Student: The target is a plasmid stabilization protein from Verrucomicrobiaceae: MLPAVFHQEAIQELEEAVVWYAERSPRVAARFQEAIEAGVRSAQEHPERHAFLRQTGKRAVRLDRYPYLIVYEQHPGHIWINAIAHEKRHPDYWLGREL

The starting design is a 94-residue minibinder: HRPLTAAERALDAEIRSRVREARRLIVRGYLFLLSVGLPFDAQFVERALAEVEAYKERLRAGGREGSDSYEHLEVVQIQLLRLREDLEEAARAQ

A model of the two together, with the target as the first chain:
Amino acid sequence: MLPAVFHQEAIQELEEAVVWYAERSPRVAARFQEAIEAGVRSAQEHPERHAFLRQTGKRAVRLDRYPYLIVYEQHPGHIWINAIAHEKRHPDYWLGREL
Amino acid sequence: HRPLTAAERALDAEIRSRVREARRLIVRGYLFLLSVGLPFDAQFVERALAEVEAYKERLRAGGREGSDSYEHLEVVQIQLLRLREDLEEAARAQ
């Protein structure tokens, strides 16, 4: 299983999304966070399993029950998590993220 | 369904702020467990647990165990307890 490295803004996006869901239902927020954790673990265990996100050169884990993507790149020895992104948002805002 | 007093509204606003910070802490705790190089201080989990229980007691004393604020506190308490267990397990594996 490859270690994950998170862009600072991906961390902030996850925190904001969890807070947003919690305003509607704290239990939904907890389940959302568990889904994100499982998605990251899936990318760590099988980094080549997930499809490339169109026109970005990056892969994405699509959550089944939430309109969110875990956007990542596979690097030698780790995966780089670029974004925790709402699927309706245009990728322009995270395409330029660098380590 | 009586209207909340100003003091009750102030307490709810305070709880909402503290619950929000607990959620950020829980997110960072699990990201720490999944990653390398992220800093995390498990002492913050112990402080958050004590704080959550204190707020639950204040709501209980006011007869507000059925409130939205109480539900938010219950959910983050469960998550914090689970995170503490997972942090302890990770520390033993080192």

How does it sit?

Tutor: Binder helix 1 lies across the target's helices, with V27 and L31 against a hydrophobic patch formed by target F6, I11, L14 and V18. Binder R24 and R28 form salt bridges with target E15. The following loop meets the target's N-terminal strand, while helix 3 rests on target P26. All structures here are computed, and so is every verdict on whether binding rises, falls or holds.

Student: What happens in the first trial, with L31F and L38M in the binder?

Tutor: Predicted affinity decreases. F31 meets the same target F6, I11 and L14 as leucine, while M38 lets go of target I11. Binder V27 also loses target V18. New polar contacts from helix 3 apparently do not compensate.

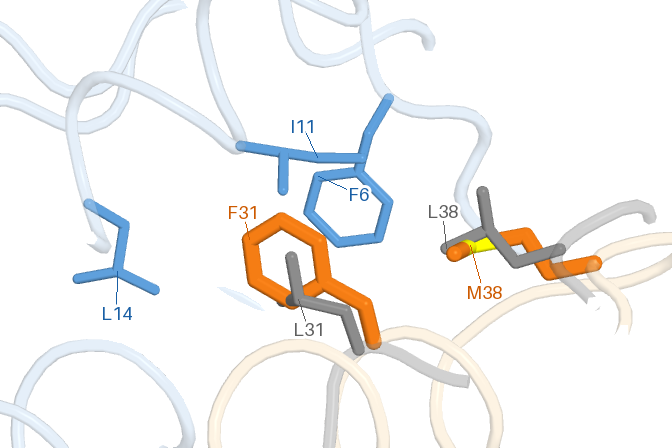
L31F and L38M near target F6, I11 and L14, with old side chains gray, new ones orange and target residues blue. Dashes in these pictures mark polar contacts in a single prediction; a bond that most other predictions lack is treated as absent in the text.

Student: What about Y30F with V75L?

Tutor: The pair ranks lower. F30 extends its packing from target E37 to L14, Q33 and I36, and L75 stays on target P26. These contacts do not explain the drop.

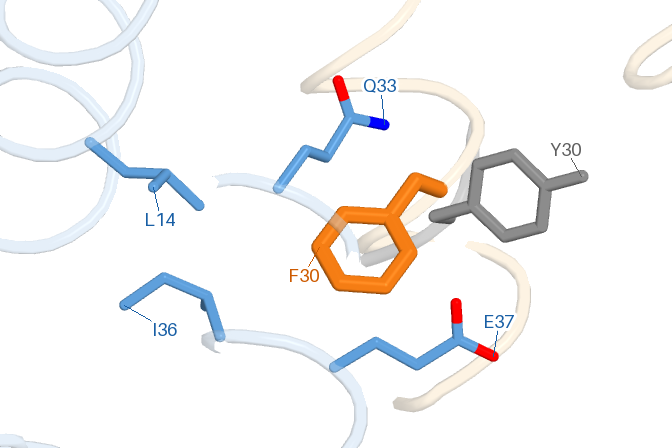
Y30F beside target L14, Q33, I36 and E37.

Student: And L38W with E71S?

Tutor: It is inferior by the score. The bulky W38 packs only on target I11, as leucine does. S71 loses the salt bridge to target R27 and hardly reaches P26. Either replacement could be responsible.

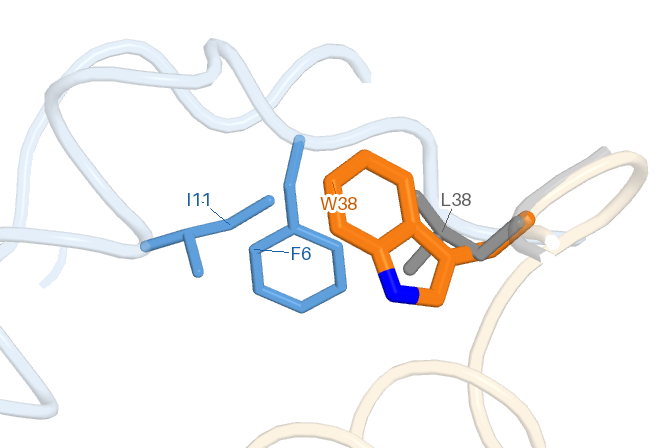
L38W with target F6 and I11.

Student: Suppose those positions become L38S and E71H.

Tutor: Predicted affinity is about unchanged. Yet S38 leaves target I11, H71 gives up the bridge to target R27, and binder V36 loses its backbone hydrogen bond to target A4. Those contacts seem dispensable here.

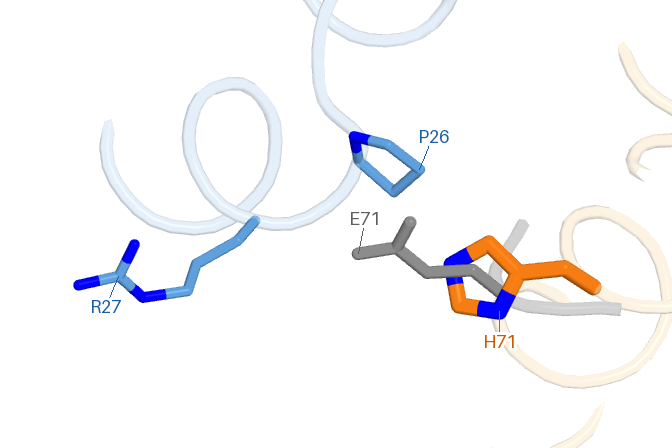
E71H near target P26 and R27.

Student: What does V27A do alone?

Tutor: Predicted affinity decreases sharply. In helix 1, valine covers target L14, E15 and V18, whereas alanine reaches only L14. Removing two methyl groups probably leaves a gap in the hydrophobic heart of the interface.

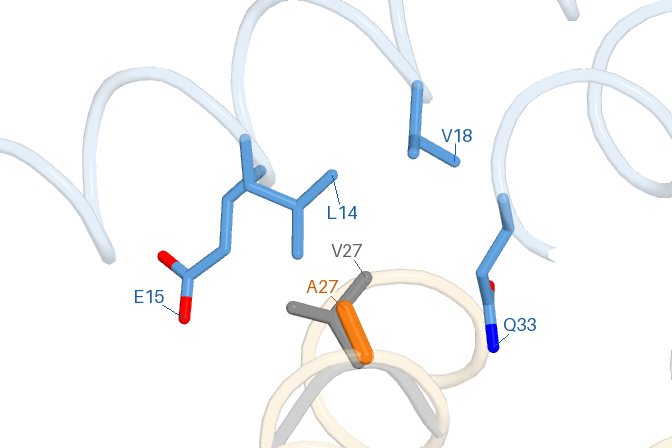
V27A among target L14, E15, V18 and Q33.

Student: How about L34I, near the end of that helix?

Tutor: It ranks about level with the current lead, still the starting design. Isoleucine trades target E37 for F6, keeping V40 and the backbone hydrogen bond to Q44. A similarly sized aliphatic group appears to serve equally well.

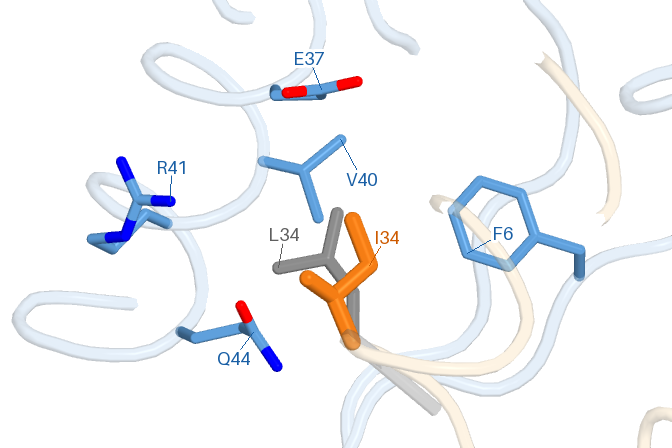
L34I with target F6, E37, V40, R41 and Q44.

Student: And L34Y?

Tutor: That ranks lower. Tyrosine keeps leucine's contacts with target E37, V40 and Q44, so no lost partner accounts for it. The large ring may simply fit less comfortably.

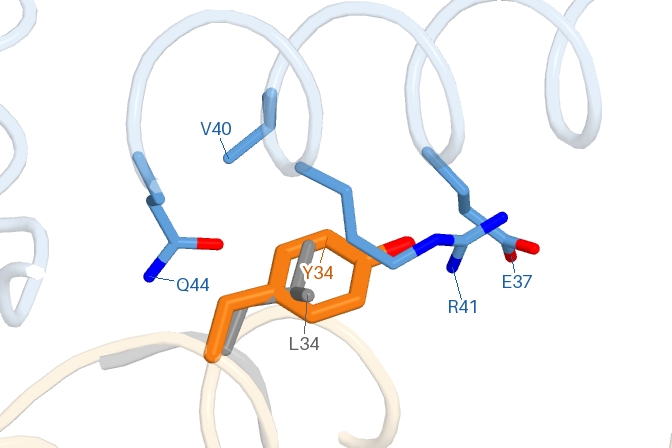
L34Y with target E37, V40, R41 and Q44.

Student: What comes of L38K with E71R?

Tutor: Predicted affinity decreases. K38 only grazes target F6 and I11, R71 finds no stable partner, and binder V36 loses its bond to target A4. Similar losses are tolerated with serine and histidine, so the positive charges may matter, perhaps through repulsion between R71 and target R27.

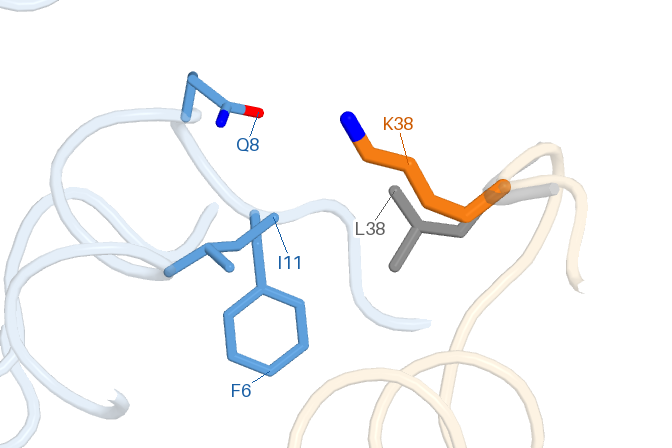
L38K near target F6, Q8 and I11.

Student: How does Y30W fare?

Tutor: It is inferior by the score. Tryptophan keeps target E37, hydrogen-bonds to it and adds target Q33 and E34, while binder Q79 also bonds to Q33. The gains leave the result unexplained, although a large ring may be costly on so polar a surface.

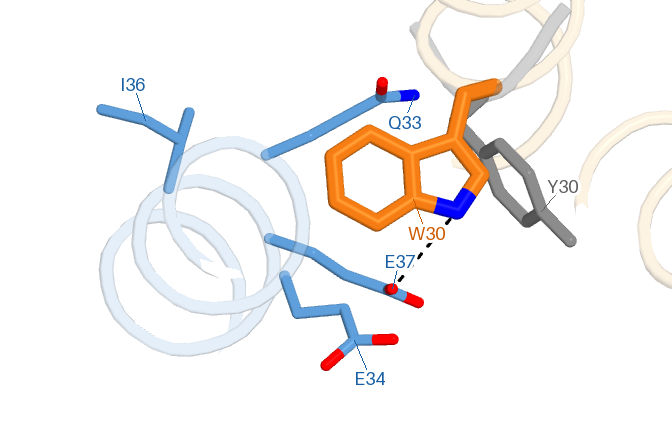
Y30W beside target Q33, E34, I36 and E37.

Student: What about V75F in helix 3?

Tutor: Predicted affinity increases, making this the current lead. Valine touches only target P26, but phenylalanine spreads over P26, R27 and A30. Proline and alanine offer nonpolar surface that plausibly suits a flat ring. Binder R24 also gains target V19, and the gain comes even though binder E71 loses its salt bridge.

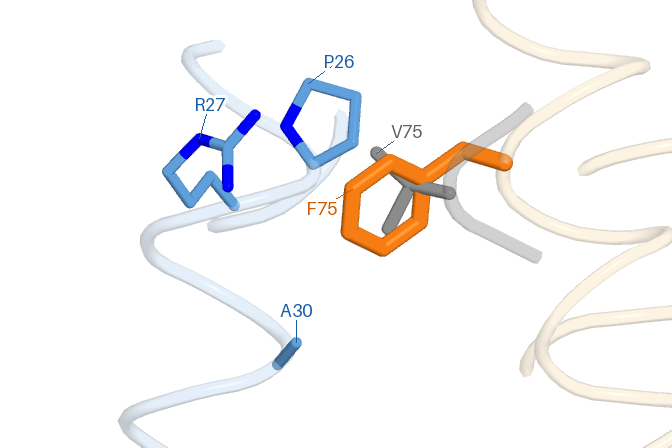
V75F against target P26, R27 and A30.

Student: With F75 carried forward, what do L38W and H72Y do?

Tutor: The design ranks far lower. W38 still packs on target I11 and Y72 on target P26, like their predecessors, so the contacts give no reason. Both trials containing W38 lose ground, but neither isolates it.

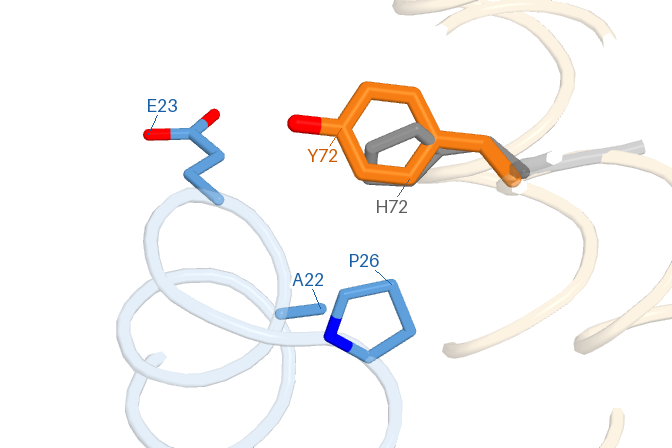
H72Y near target A22, E23 and P26.

Student: And R20H with L31Y?

Tutor: Predicted affinity decreases steeply, and the binder can no longer be placed reliably. In the current lead, R20 packs on target V19 and forms a salt bridge with E23, while L31 sits on target F6, I11 and L14. Losing the charge or burying a hydroxyl could each hurt, but that is conjecture without a dependable structure.

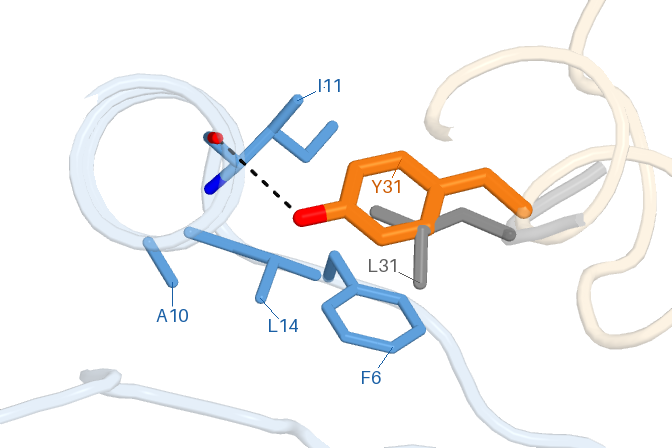
L31Y with target F6, A10, I11 and L14.

Student: What happens with R23W in helix 1?

Tutor: It is superior by the score and becomes the current lead. Arginine here packs only on target A22, while tryptophan covers V18, A22, P26, A29 and A30. These nonpolar residues probably suit a broad ring better than a charged chain. Binder F75 loses target A30, and binder R20 gains packing on target E23.

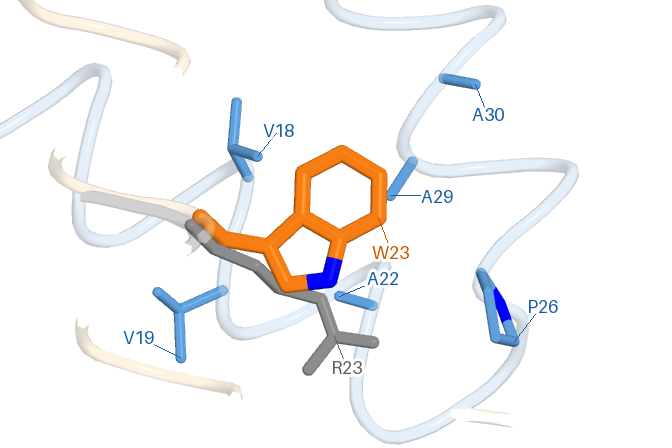
R23W among target V18, V19, A22, P26, A29 and A30.

Student: Keeping W23 and F75, what about L34K with H72F?

Tutor: This ranks lower. K34 retains target E37 and V40 but loses R41 and the backbone bond to Q44. F72 keeps target P26 but loses E23. In the loop, binder S35 and V36 slip off target F6 and P3, although S35 gains a hydrogen bond to A4. Lysine beside target R41 may be unsettling that region, but H72F could contribute too.

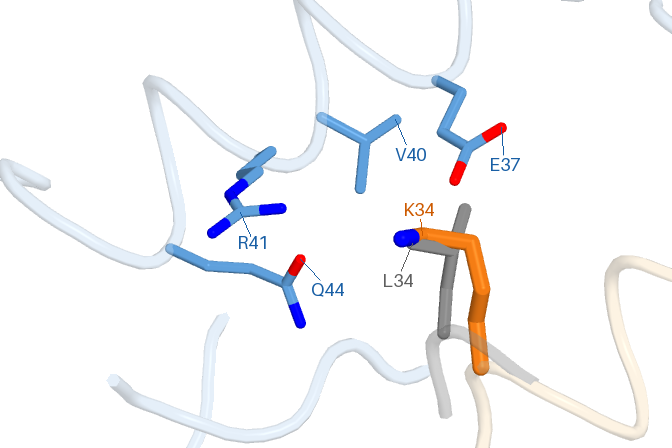
L34K with target E37, V40, R41 and Q44.

Student: And L31I with R82K?

Tutor: Predicted affinity holds roughly steady, so the current lead stays. Isoleucine preserves the packing on target F6, I11 and L14. K82, in helix 3, loses arginine's salt bridge with target E37, which suggests that bridge is not essential.

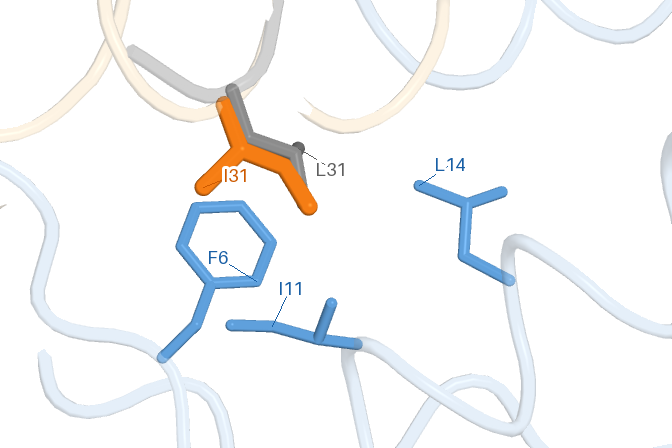
L31I against target F6, I11 and L14.

Student: What do Y30R and V36T do together?

Tutor: Predicted affinity increases, and both are kept. Where tyrosine only packs on target E37, arginine adds a salt bridge to it and packs on Q33, a sensible match for this polar area. T36 stays on target P3 and restores the backbone bond to A4, which the previous lead lacks. Binder H72 gains target A22 and binder F75 regains A30, while binder R20 loses its packing on target E23. Neither replacement can take sole credit.

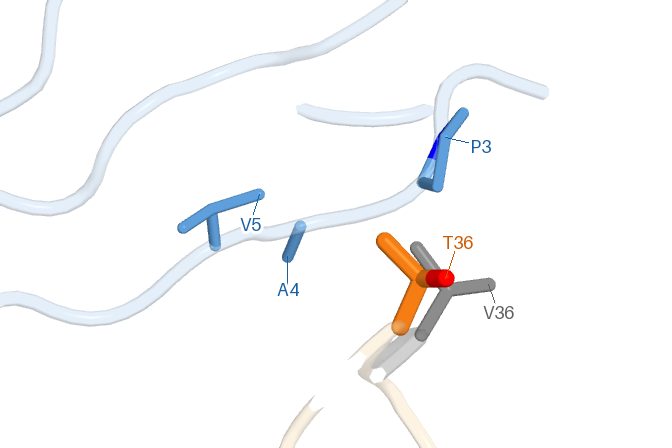
V36T beside target P3, A4 and V5.

Student: Which design is best overall?

Tutor: The one carrying R23W, Y30R, V36T and V75F. It ranks far higher than the start, and its interface is predicted with confidence: HRPLTAAERALDAEIRSRVREAWRLIVRGRLFLLSTGLPFDAQFVERALAEVEAYKERLRAGGREGSDSYEHLEFVQIQLLRLREDLEEAARAQ

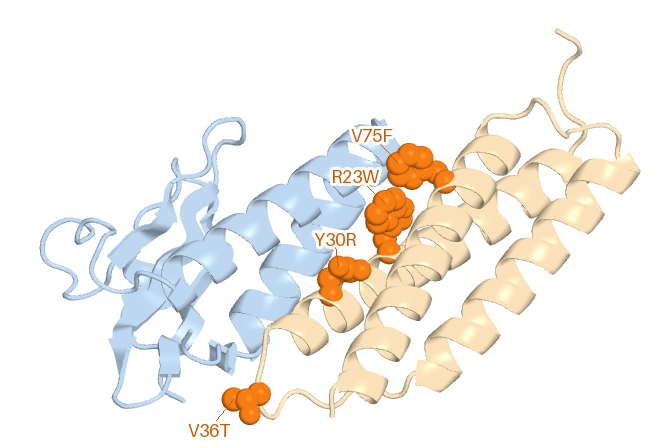
The final complex, with the target pale blue, the binder pale orange and side chains that differ from the start as orange spheres.

Student: So what does this target want from a binder?

Tutor: The predictions favor an aliphatic core on binder helix 1: valine at 27, and leucine or isoleucine at 31 and 34, covering target F6, I11, L14, V18 and V40. They favor aromatics on the nonpolar surface around target A22, P26 and A30, with tryptophan at binder 23 and phenylalanine at 75, each supported by a single replacement.

Around that core, the best design pairs binder R20, R28 and R30 with target E23, E15 and E37, and binder T36 bonds backbone to backbone with target A4, though their individual contributions are untested.

The predictions argue against alanine at binder 27, tryptophan at 30 and tyrosine at 34. With less certainty, because these come in pairs, they also disfavor aromatics at 31, 38 and 72, lysine at 34 or 38, and arginine at 71. Extra contacts alone are a poor guide: rings seem to help where the target offers broad nonpolar surface with room to receive them.